# Mutational analysis of a nanobody designed against phosphoribosyl-ATP pyrophosphohydrolase

Target, phosphoribosyl-ATP pyrophosphohydrolase from Caloramator: MELLVLKKENETYSDIFNKLVEEVMEIKTEIEAIELEVGEKEKLIAETLDVIQVCIGLLDKLSHEGVNIRKAIEKHNLKLLQRGWRYKKVLYIDVD

Starting nanobody (both chains are numbered sequentially): QVKLEESGGGLVQAGGSLRLSCAASGSSYNIRPNGWFRQAPGKEREFVADIIGEDGRTYYADSVKGRFTIYRDNYKNTVYLQMNSLKPEDTAVYYCNANVQGNDPGYWGQGTQVTVSS

The predicted pose of the binder on its target:
């Protein structure tokens, strides 16, 4: 399965934050609709993917500014394992 | 019915070495042991080491990094933990784990005792 890292020129951190807030609020709206039995899970998954896409864009921006994403992911996984989390599966990410 | 069986524990002097083994048996070809945890008396079970994915990336708790090595033999469906420079603080029951896909809690062995005397 592939996710796309999109080309985004001149996007600021503020732009990304505003987009993230918007998408999270759309998730909240769809969850409320589902709890009221008038929502659609297909809409919830679409909004969830939109949040993931915004976060991918943020990681991509950080990478272009010199942050080592591979090492950050490794450190994150170690933190989770040391806290005792178990995982259901592994998602593979090409960060090169 | 997948069963995980740890072996290789025992009593060892501080500074010594042990190799733990964990073999999976049963009818499931997709269940591979991949992690080690330990539990000392009166303490919570804690992470020791994990070997993740097809590329075999390894992770170690800070307390064992540089002293312990996890590796696997996919043909024998076995994971190993080489424990060097053992300390009394390493005394614990060591459990192996196999993660499974989905919400299944995975498979845990019954544990093997490691005792490190000073």
């Amino acid at each position: 399965m592939e996710l796309l890292v999109l080309k985004k020129e001149n996007e600021t951190y503020s732009d990304i934050f505003n987009k993230l807030v918007e998408e999270v609020m759309e998730i909240k709206t769809e969850i409320e609709a589902i709890e009221l039995e008038v929502g659609e899970k297909e809409k919830l998954i679409a909004e969830t993917l939109d949040v993931i896409q915004v976060c991918i864009g943020l990681l991509d921006k950080l990478s272009h500014e010199g942050v080592n994403i591979r090492k950050a992911i490794e450190k994150h996984n170690l933190k989770l394992l040391q806290r005792g989390w178990r995982y259901k599966k592994v998602l593979y990410i090409d960060v090169d | 019915q997948v069963k995980l069986e740890e072996s290789g524990g025992g009593l060892v002097q501080a500074g010594g070495s042990l190799r733990l083994s964990c073999a999976a048996s049963g009818s499931s070809y997709n269940i591979r042991p991949n992690g080690w945890f330990r539990q000392a008396p009166g303490k919570e079970r804690e992470f020791v080491a994990d070997i993740i994915g097809e590329d075999g990336r390894t992770y170690y708790a800070d307390s064992v990094k540089g002293r312990f090595t996890i590796y696997r033999d996919n043909y024998k469906n076995t994971v190993y933990l080489q424990m060097n420079s053992l300390k009394p603080e390493d005394t614990a029951v060591y459990y192996c784990n196999a993660n499974v896909q989905g919400n299944d809690p995975g498979y845990w062995g019954q544990g093997t005792q490691v005792t490190v005397s000073s």

However plausible, all structures and binding effects described here were computed rather than measured.

## 1. G53->D and G102->V

The first mutant, G53->D in CDR2 with G102->V in CDR3, was predicted to be tolerated. The glycines had only grazed target Y92 and K88, respectively, and neither replacement made a lasting contact. Binder F47 gained packing on target L78, while binder E54 lost its backbone hydrogen bond to Y92. The starting design remained the current lead.

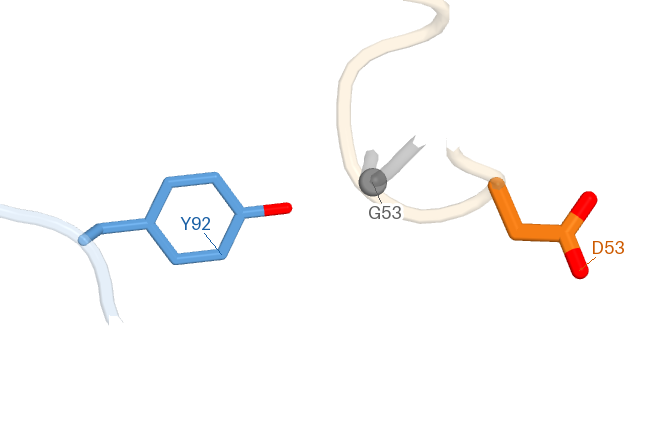
G53->D near target Y92, with the old side chain gray, the new one orange and target residues blue, as in all close-ups. The close-ups each come from a single predicted structure, whose polar contacts are dashed; the description keeps to bonds found in a majority of the models.

## 2. N103->T

N103->T in CDR3 had a neutral predicted effect and was not kept. Neither small polar residue engaged the target consistently, and new packing of binder Q101 on target K89 brought no evident advantage.

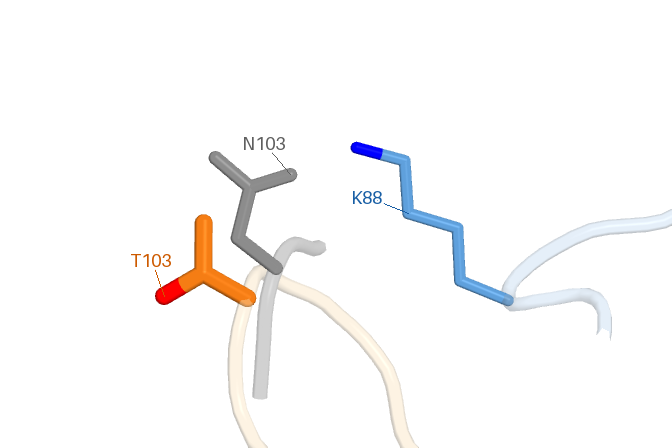
N103->T near target K88.

## 3. N97->G and G102->Y

Pairing N97->G with G102->Y, both in CDR3, was predicted to be damaging, and the pair was dropped. No reliable binding arrangement emerged. Glycine could not replace the hydrogen bond from N97 to target R86, and tyrosine added bulk near target K88. Either mutation could have been responsible.

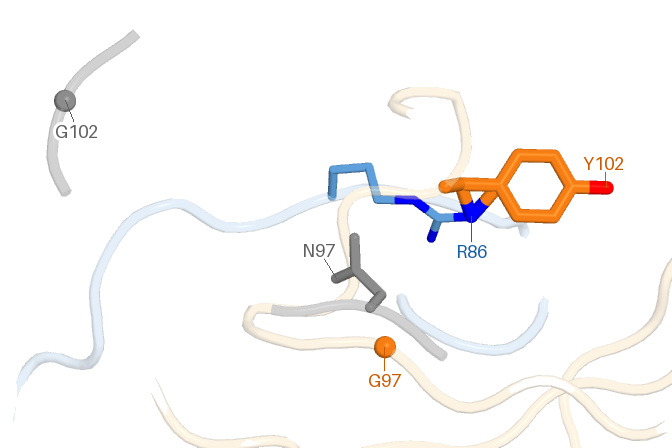
N97->G and G102->Y, shown with target R86.

## 4. N103->F

For N103->F, the predicted effect was negative, leaving the current lead unchanged. The mutant could not be placed confidently on the target. N103 had no stable contact to lose, so the contacts did not explain the result, although an aromatic ring may have suited this loop less than a small polar group.

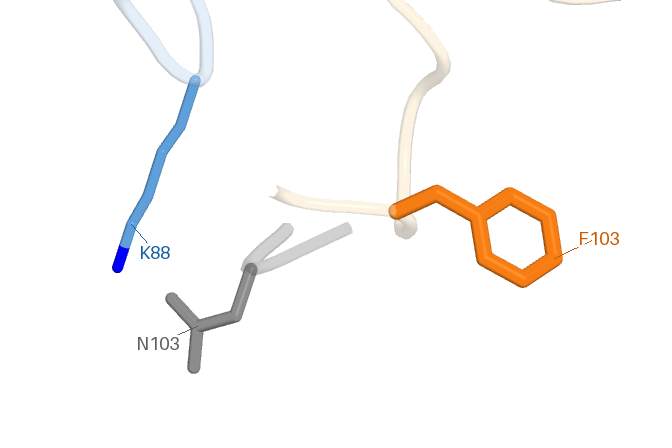
N103->F near target K88, with the mutant overlaid on the earlier design's pose.

## 5. Y59->H and V100->E

Y59->H in CDR2 with V100->E in CDR3 was predicted to be damaging and was discarded. Y59 had lain against the target helix at E74, N77, L78 and L81, hydrogen-bonding to N77, whereas V100 had only brushed target Y87 and K88. The mutant's position was uncertain. Histidine's smaller ring may have covered the helix poorly, but the added charge could also have contributed.

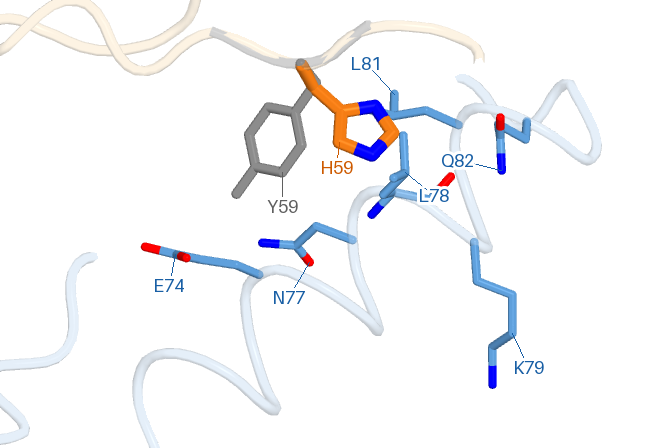
Y59->H beside target E74, N77, L78, K79, L81 and Q82, overlaid on the earlier design's pose.

## 6. Y59->S and N99->G

The predicted effect of Y59->S with the CDR3 mutation N99->G was negative, and neither was retained. These mutations removed the ring covering the target helix and the side chain resting on target R86 and Y87. No dependable complex was obtained, possibly because of lost packing at either site.

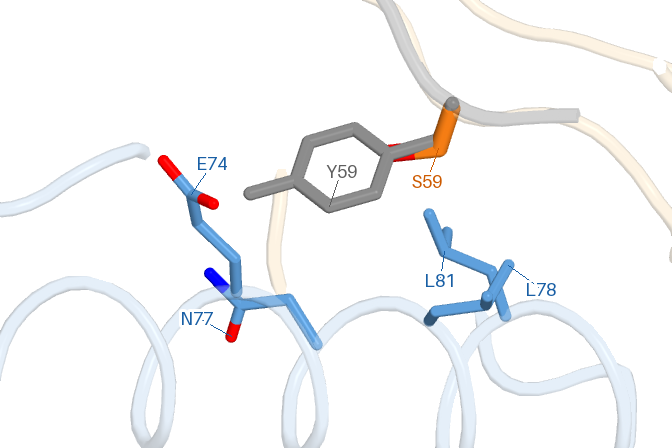
Y59->S beside target E74, N77, L78 and L81, overlaid on the earlier design's pose.

## 7. Q101->Y

Q101->Y in CDR3 was predicted to be advantageous, and this mutant became the current lead. Glutamine had scarcely reached target K88, whereas tyrosine packed along the loop formed by Y87, K88, K89 and V90. Binder G102 gained a backbone-to-backbone hydrogen bond with K88, although binder D50 stopped packing on Y87. The broad ring probably suited the nonpolar surfaces there, including the lysines' hydrocarbon stems.

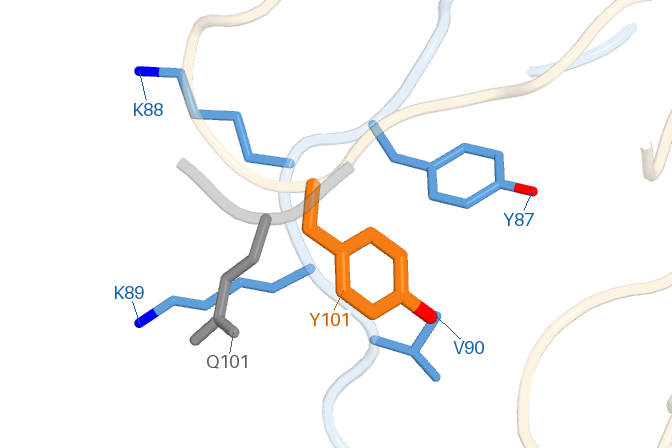
Q101->Y with target Y87, K88, K89 and V90.

## 8. N103->S

N103->S had a strongly negative predicted effect and was rejected. In the current lead, N103 now hydrogen-bonded to target K88, and the serine mutant had no well-defined placement. The shorter side chain may have lost an interaction that mattered in this particular background.

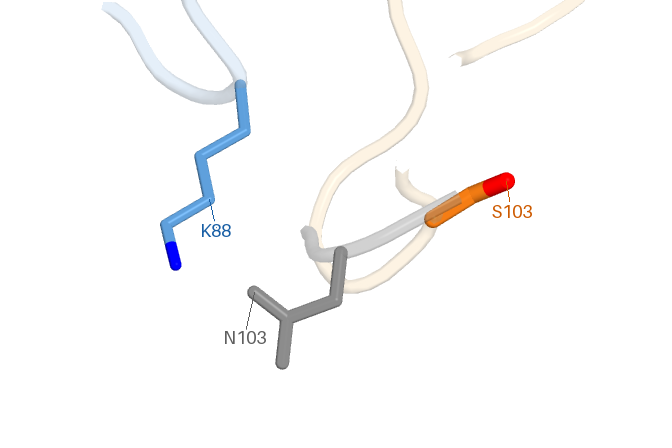
N103->S near target K88.

## 9. N99->E

N99->E was predicted to be damaging, so asparagine stayed. N99 had packed on target Y87 and hydrogen-bonded to its backbone, while the mutant gave no trustworthy pose. Glutamate is longer and lacks an amide hydrogen to donate, which may have made it a poor match.

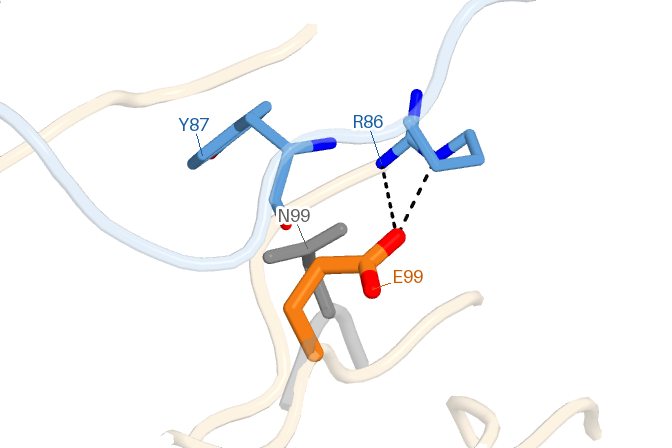
N99->E with target R86 and Y87.

## 10. N99->Y

With N99->Y, the predicted effect was strongly negative, and the current lead stood. The mutant again could not be positioned reliably. Together with the glutamate result, this suggested that the site beside target Y87 favored a compact, neutral amide over larger groups.

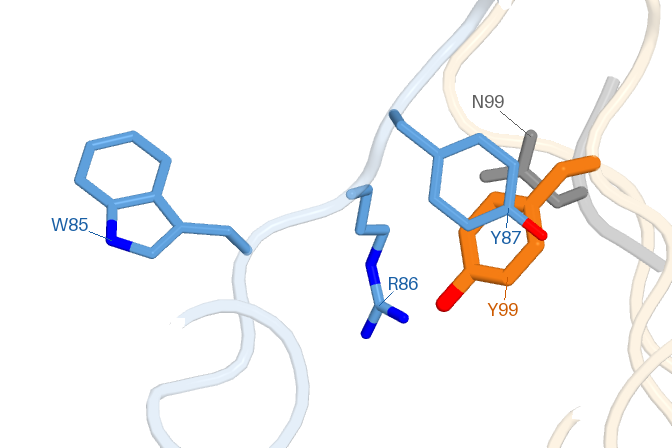
N99->Y with target W85, R86 and Y87.

## 11. Y59->L

Y59->L was predicted to be highly damaging and was not adopted. No convincing complex formed in the model. Leucine offered a nonpolar partner for target L78 and L81, but lacked tyrosine's flat ring and could not hydrogen-bond to N77. This single mutation suggested that hydrophobicity alone was insufficient against the helix.

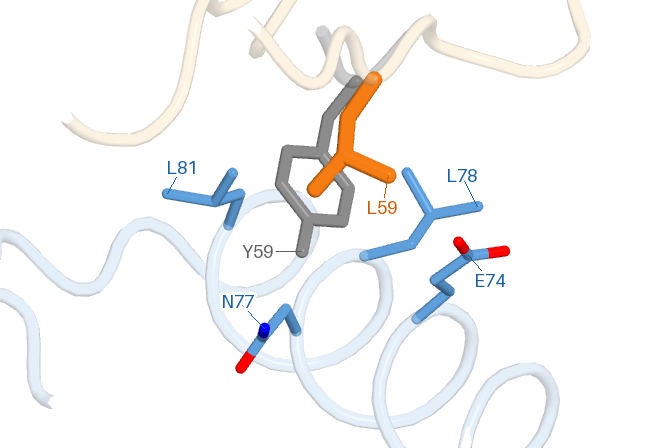
Y59->L with target E74, N77, L78 and L81.

## 12. I52->V and G106->S

Combining I52->V in CDR2 with G106->S in CDR3 had a positive predicted effect, and both entered the current lead. The shorter valine kept isoleucine's packing on target Y87 but not on V90. Serine lightly touched target R86, which glycine had not engaged. Binder D50 and N97 gained packing on L81 and R86, respectively, while binder Y101 lost it on Y87. The interface may have settled more favorably, but the mutations' contributions could not be separated.

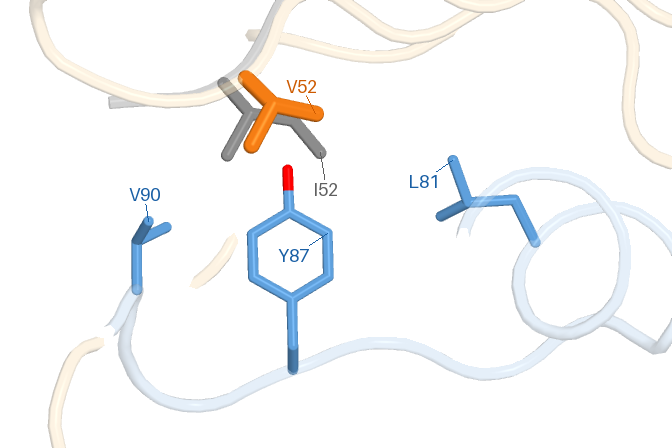
I52->V with target L81, Y87 and V90.

## 13. D55->R and N103->S

D55->R in CDR2 together with N103->S was predicted to be advantageous, and both were carried forward. Aspartate had only skimmed target Y92. Arginine packed on it, made a backbone hydrogen bond with it and formed a salt bridge with target D94, a residue likely to repel aspartate.

S103 gave up the hydrogen bond to target K88, but binder D104 formed a salt bridge with that lysine. Binder F37 and V52 gained packing on target G84 and V90, respectively, and binder D62 lost a backbone hydrogen bond to Q82. The new interactions may have offset the earlier cost of N103->S, although D55->R was never tested alone.

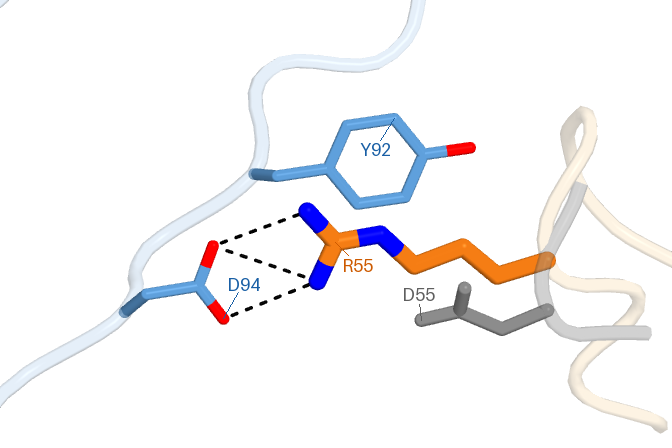
D55->R with target Y92 and D94.

## 14. G102->D

The predicted effect of G102->D was positive, making this mutant the current lead. Aspartate preserved the backbone-to-backbone hydrogen bond with target K88 and added packing and a salt bridge with K89. Charge pairing with this basic loop probably outweighed the loss of binder N99's hydrogen bond to the Y87 backbone.

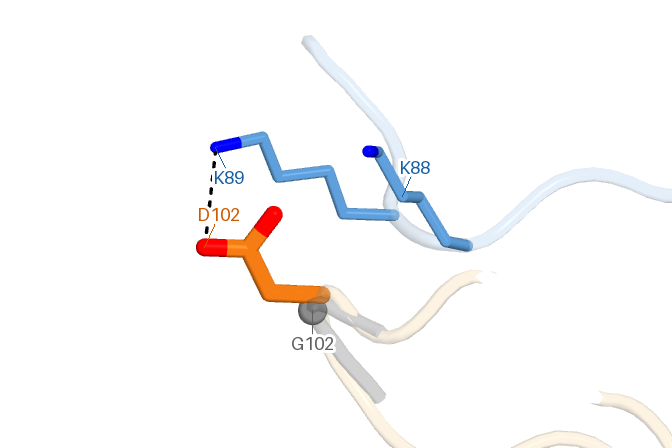
G102->D with target K88 and K89.

## 15. Y29->S

Y29->S in CDR1 was predicted to be tolerated but was not kept. Neither residue made a persistent target contact, consistent with a position outside the interface.

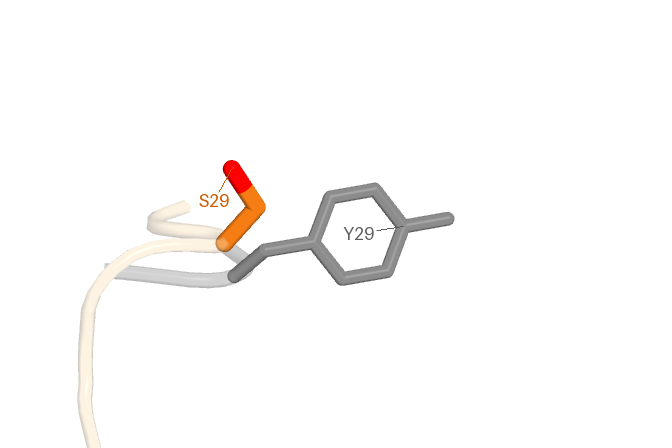
Y29->S, with no target residue close enough to be drawn.

## 16. Y59->H and D102->L

Y59->H with D102->L had a strongly negative predicted effect, and the pair was set aside. The mutant's placement was unresolved. It lacked both the tyrosine spanning the target helix and the carboxylate paired with target K89, and either loss could have accounted for the result.

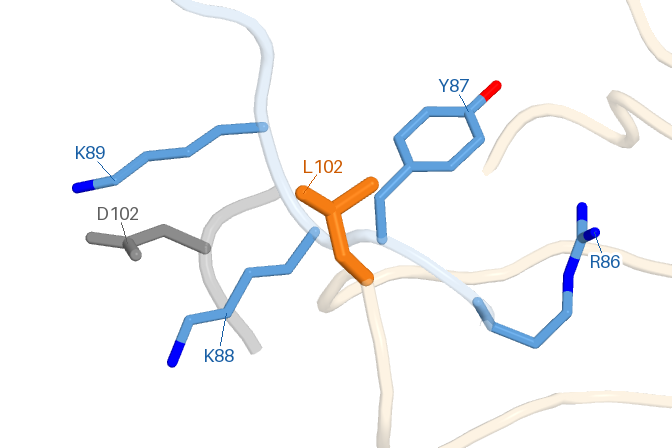
D102->L beside target R86, Y87, K88 and K89, overlaid on the earlier design's pose.

## 17. P105->R

For P105->R in CDR3, the predicted effect was neutral, so proline remained. Neither side chain held a contact with the target. Binder N99 recovered its hydrogen bond to the backbone of target Y87, without apparent benefit.

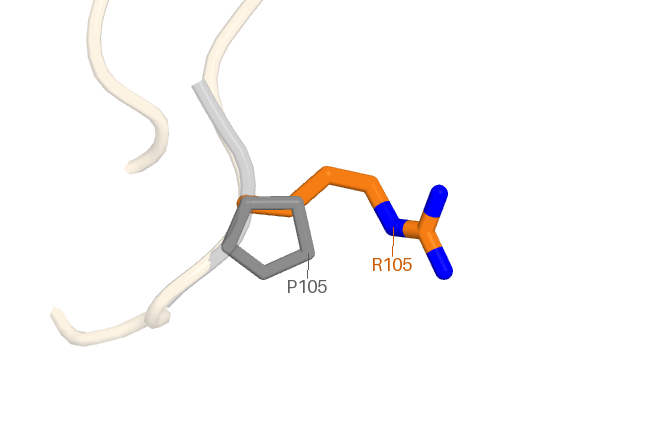
P105->R, with no target residue near enough to be shown.

## 18. S28->T

S28->T in CDR1 was predicted to be tolerated, and the current lead was unchanged. The extra methyl group fell at a position that had no steady target contact before or after.

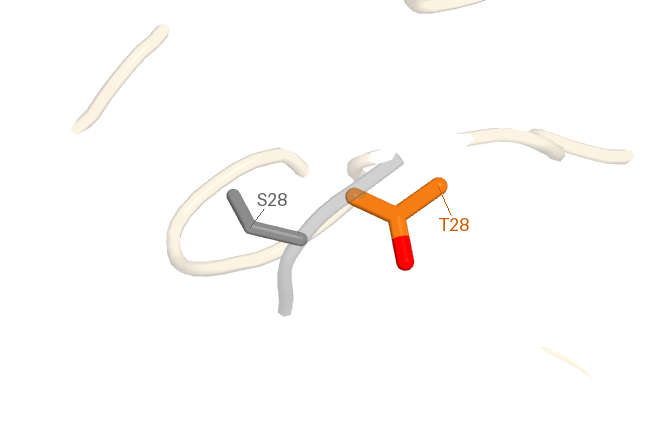
S28->T, with no target residue within drawing range.

## 19. D102->Q

D102->Q was predicted to be severely damaging, and aspartate was retained. Glutamine lost the packing and salt bridge with target K89, as well as the backbone hydrogen bond with K88. Binder N99 regained packing and a hydrogen bond with target Y87, which did not compensate. A longer, uncharged side chain apparently disturbed an attachment that even glycine had partly maintained.

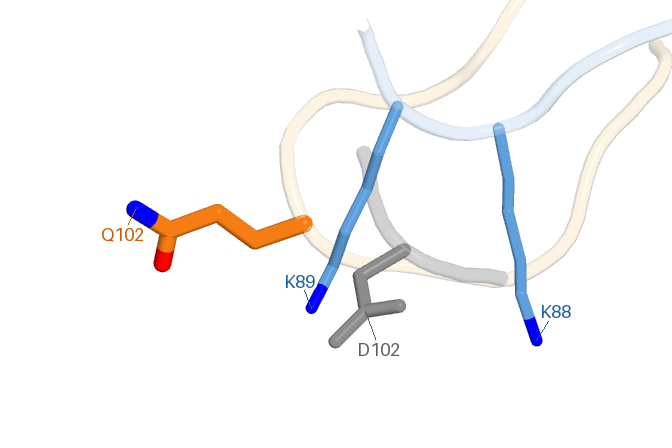
D102->Q with target K88 and K89.

## The final design and what the target favored

The best design was mutant 14, carrying I52->V, D55->R, Q101->Y, G102->D, N103->S and G106->S. Its predicted binding was far better than that of the starting nanobody, and its interface was modelled with moderate confidence.

Final sequence: QVKLEESGGGLVQAGGSLRLSCAASGSSYNIRPNGWFRQAPGKEREFVADIVGERGRTYYADSVKGRFTIYRDNYKNTVYLQMNSLKPEDTAVYYCNANVYDSDPSYWGQGTQVTVSS

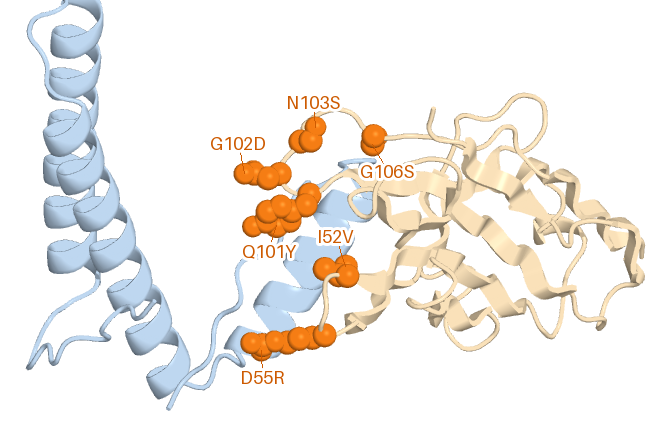
The final complex, with the target pale blue, the binder pale orange and side chains that differ from the start as orange spheres.

On the target helix, the predictions favored tyrosine at binder position 59, covering E74, L78 and L81 and hydrogen-bonding to N77. Binder F47 packed on L81 and Q82, and binder R57 paired with E74 despite the nearby positive charge of target R70.

Around target R86 and Y87, the model combined polar and nonpolar partners. Binder D50 formed a salt bridge with R86, N97 hydrogen-bonded to it and F37 packed on it. Binder N34 and D50 hydrogen-bonded to Y87, while V52 packed on Y87 and V90. Most of these residues were never varied, so their importance was inferred from contacts.

Along the rest of the target loop, the predictions favored aromatic packing and complementary charge. Binder Y101 rested on K89, D102 paired with K89 while bonding to the K88 backbone, and D104 paired with K88. Binder E54 and R55 made backbone hydrogen bonds with Y92, and R55 reached the acidic D94.

The predictions argued against replacing Y59, enlarging N99, placing phenylalanine at 103 or exchanging D102 for glutamine. Serine at 103 was costly alone and acceptable only in a later combination, while the mutations tested at 28, 29 and 105 offered no predicted gain.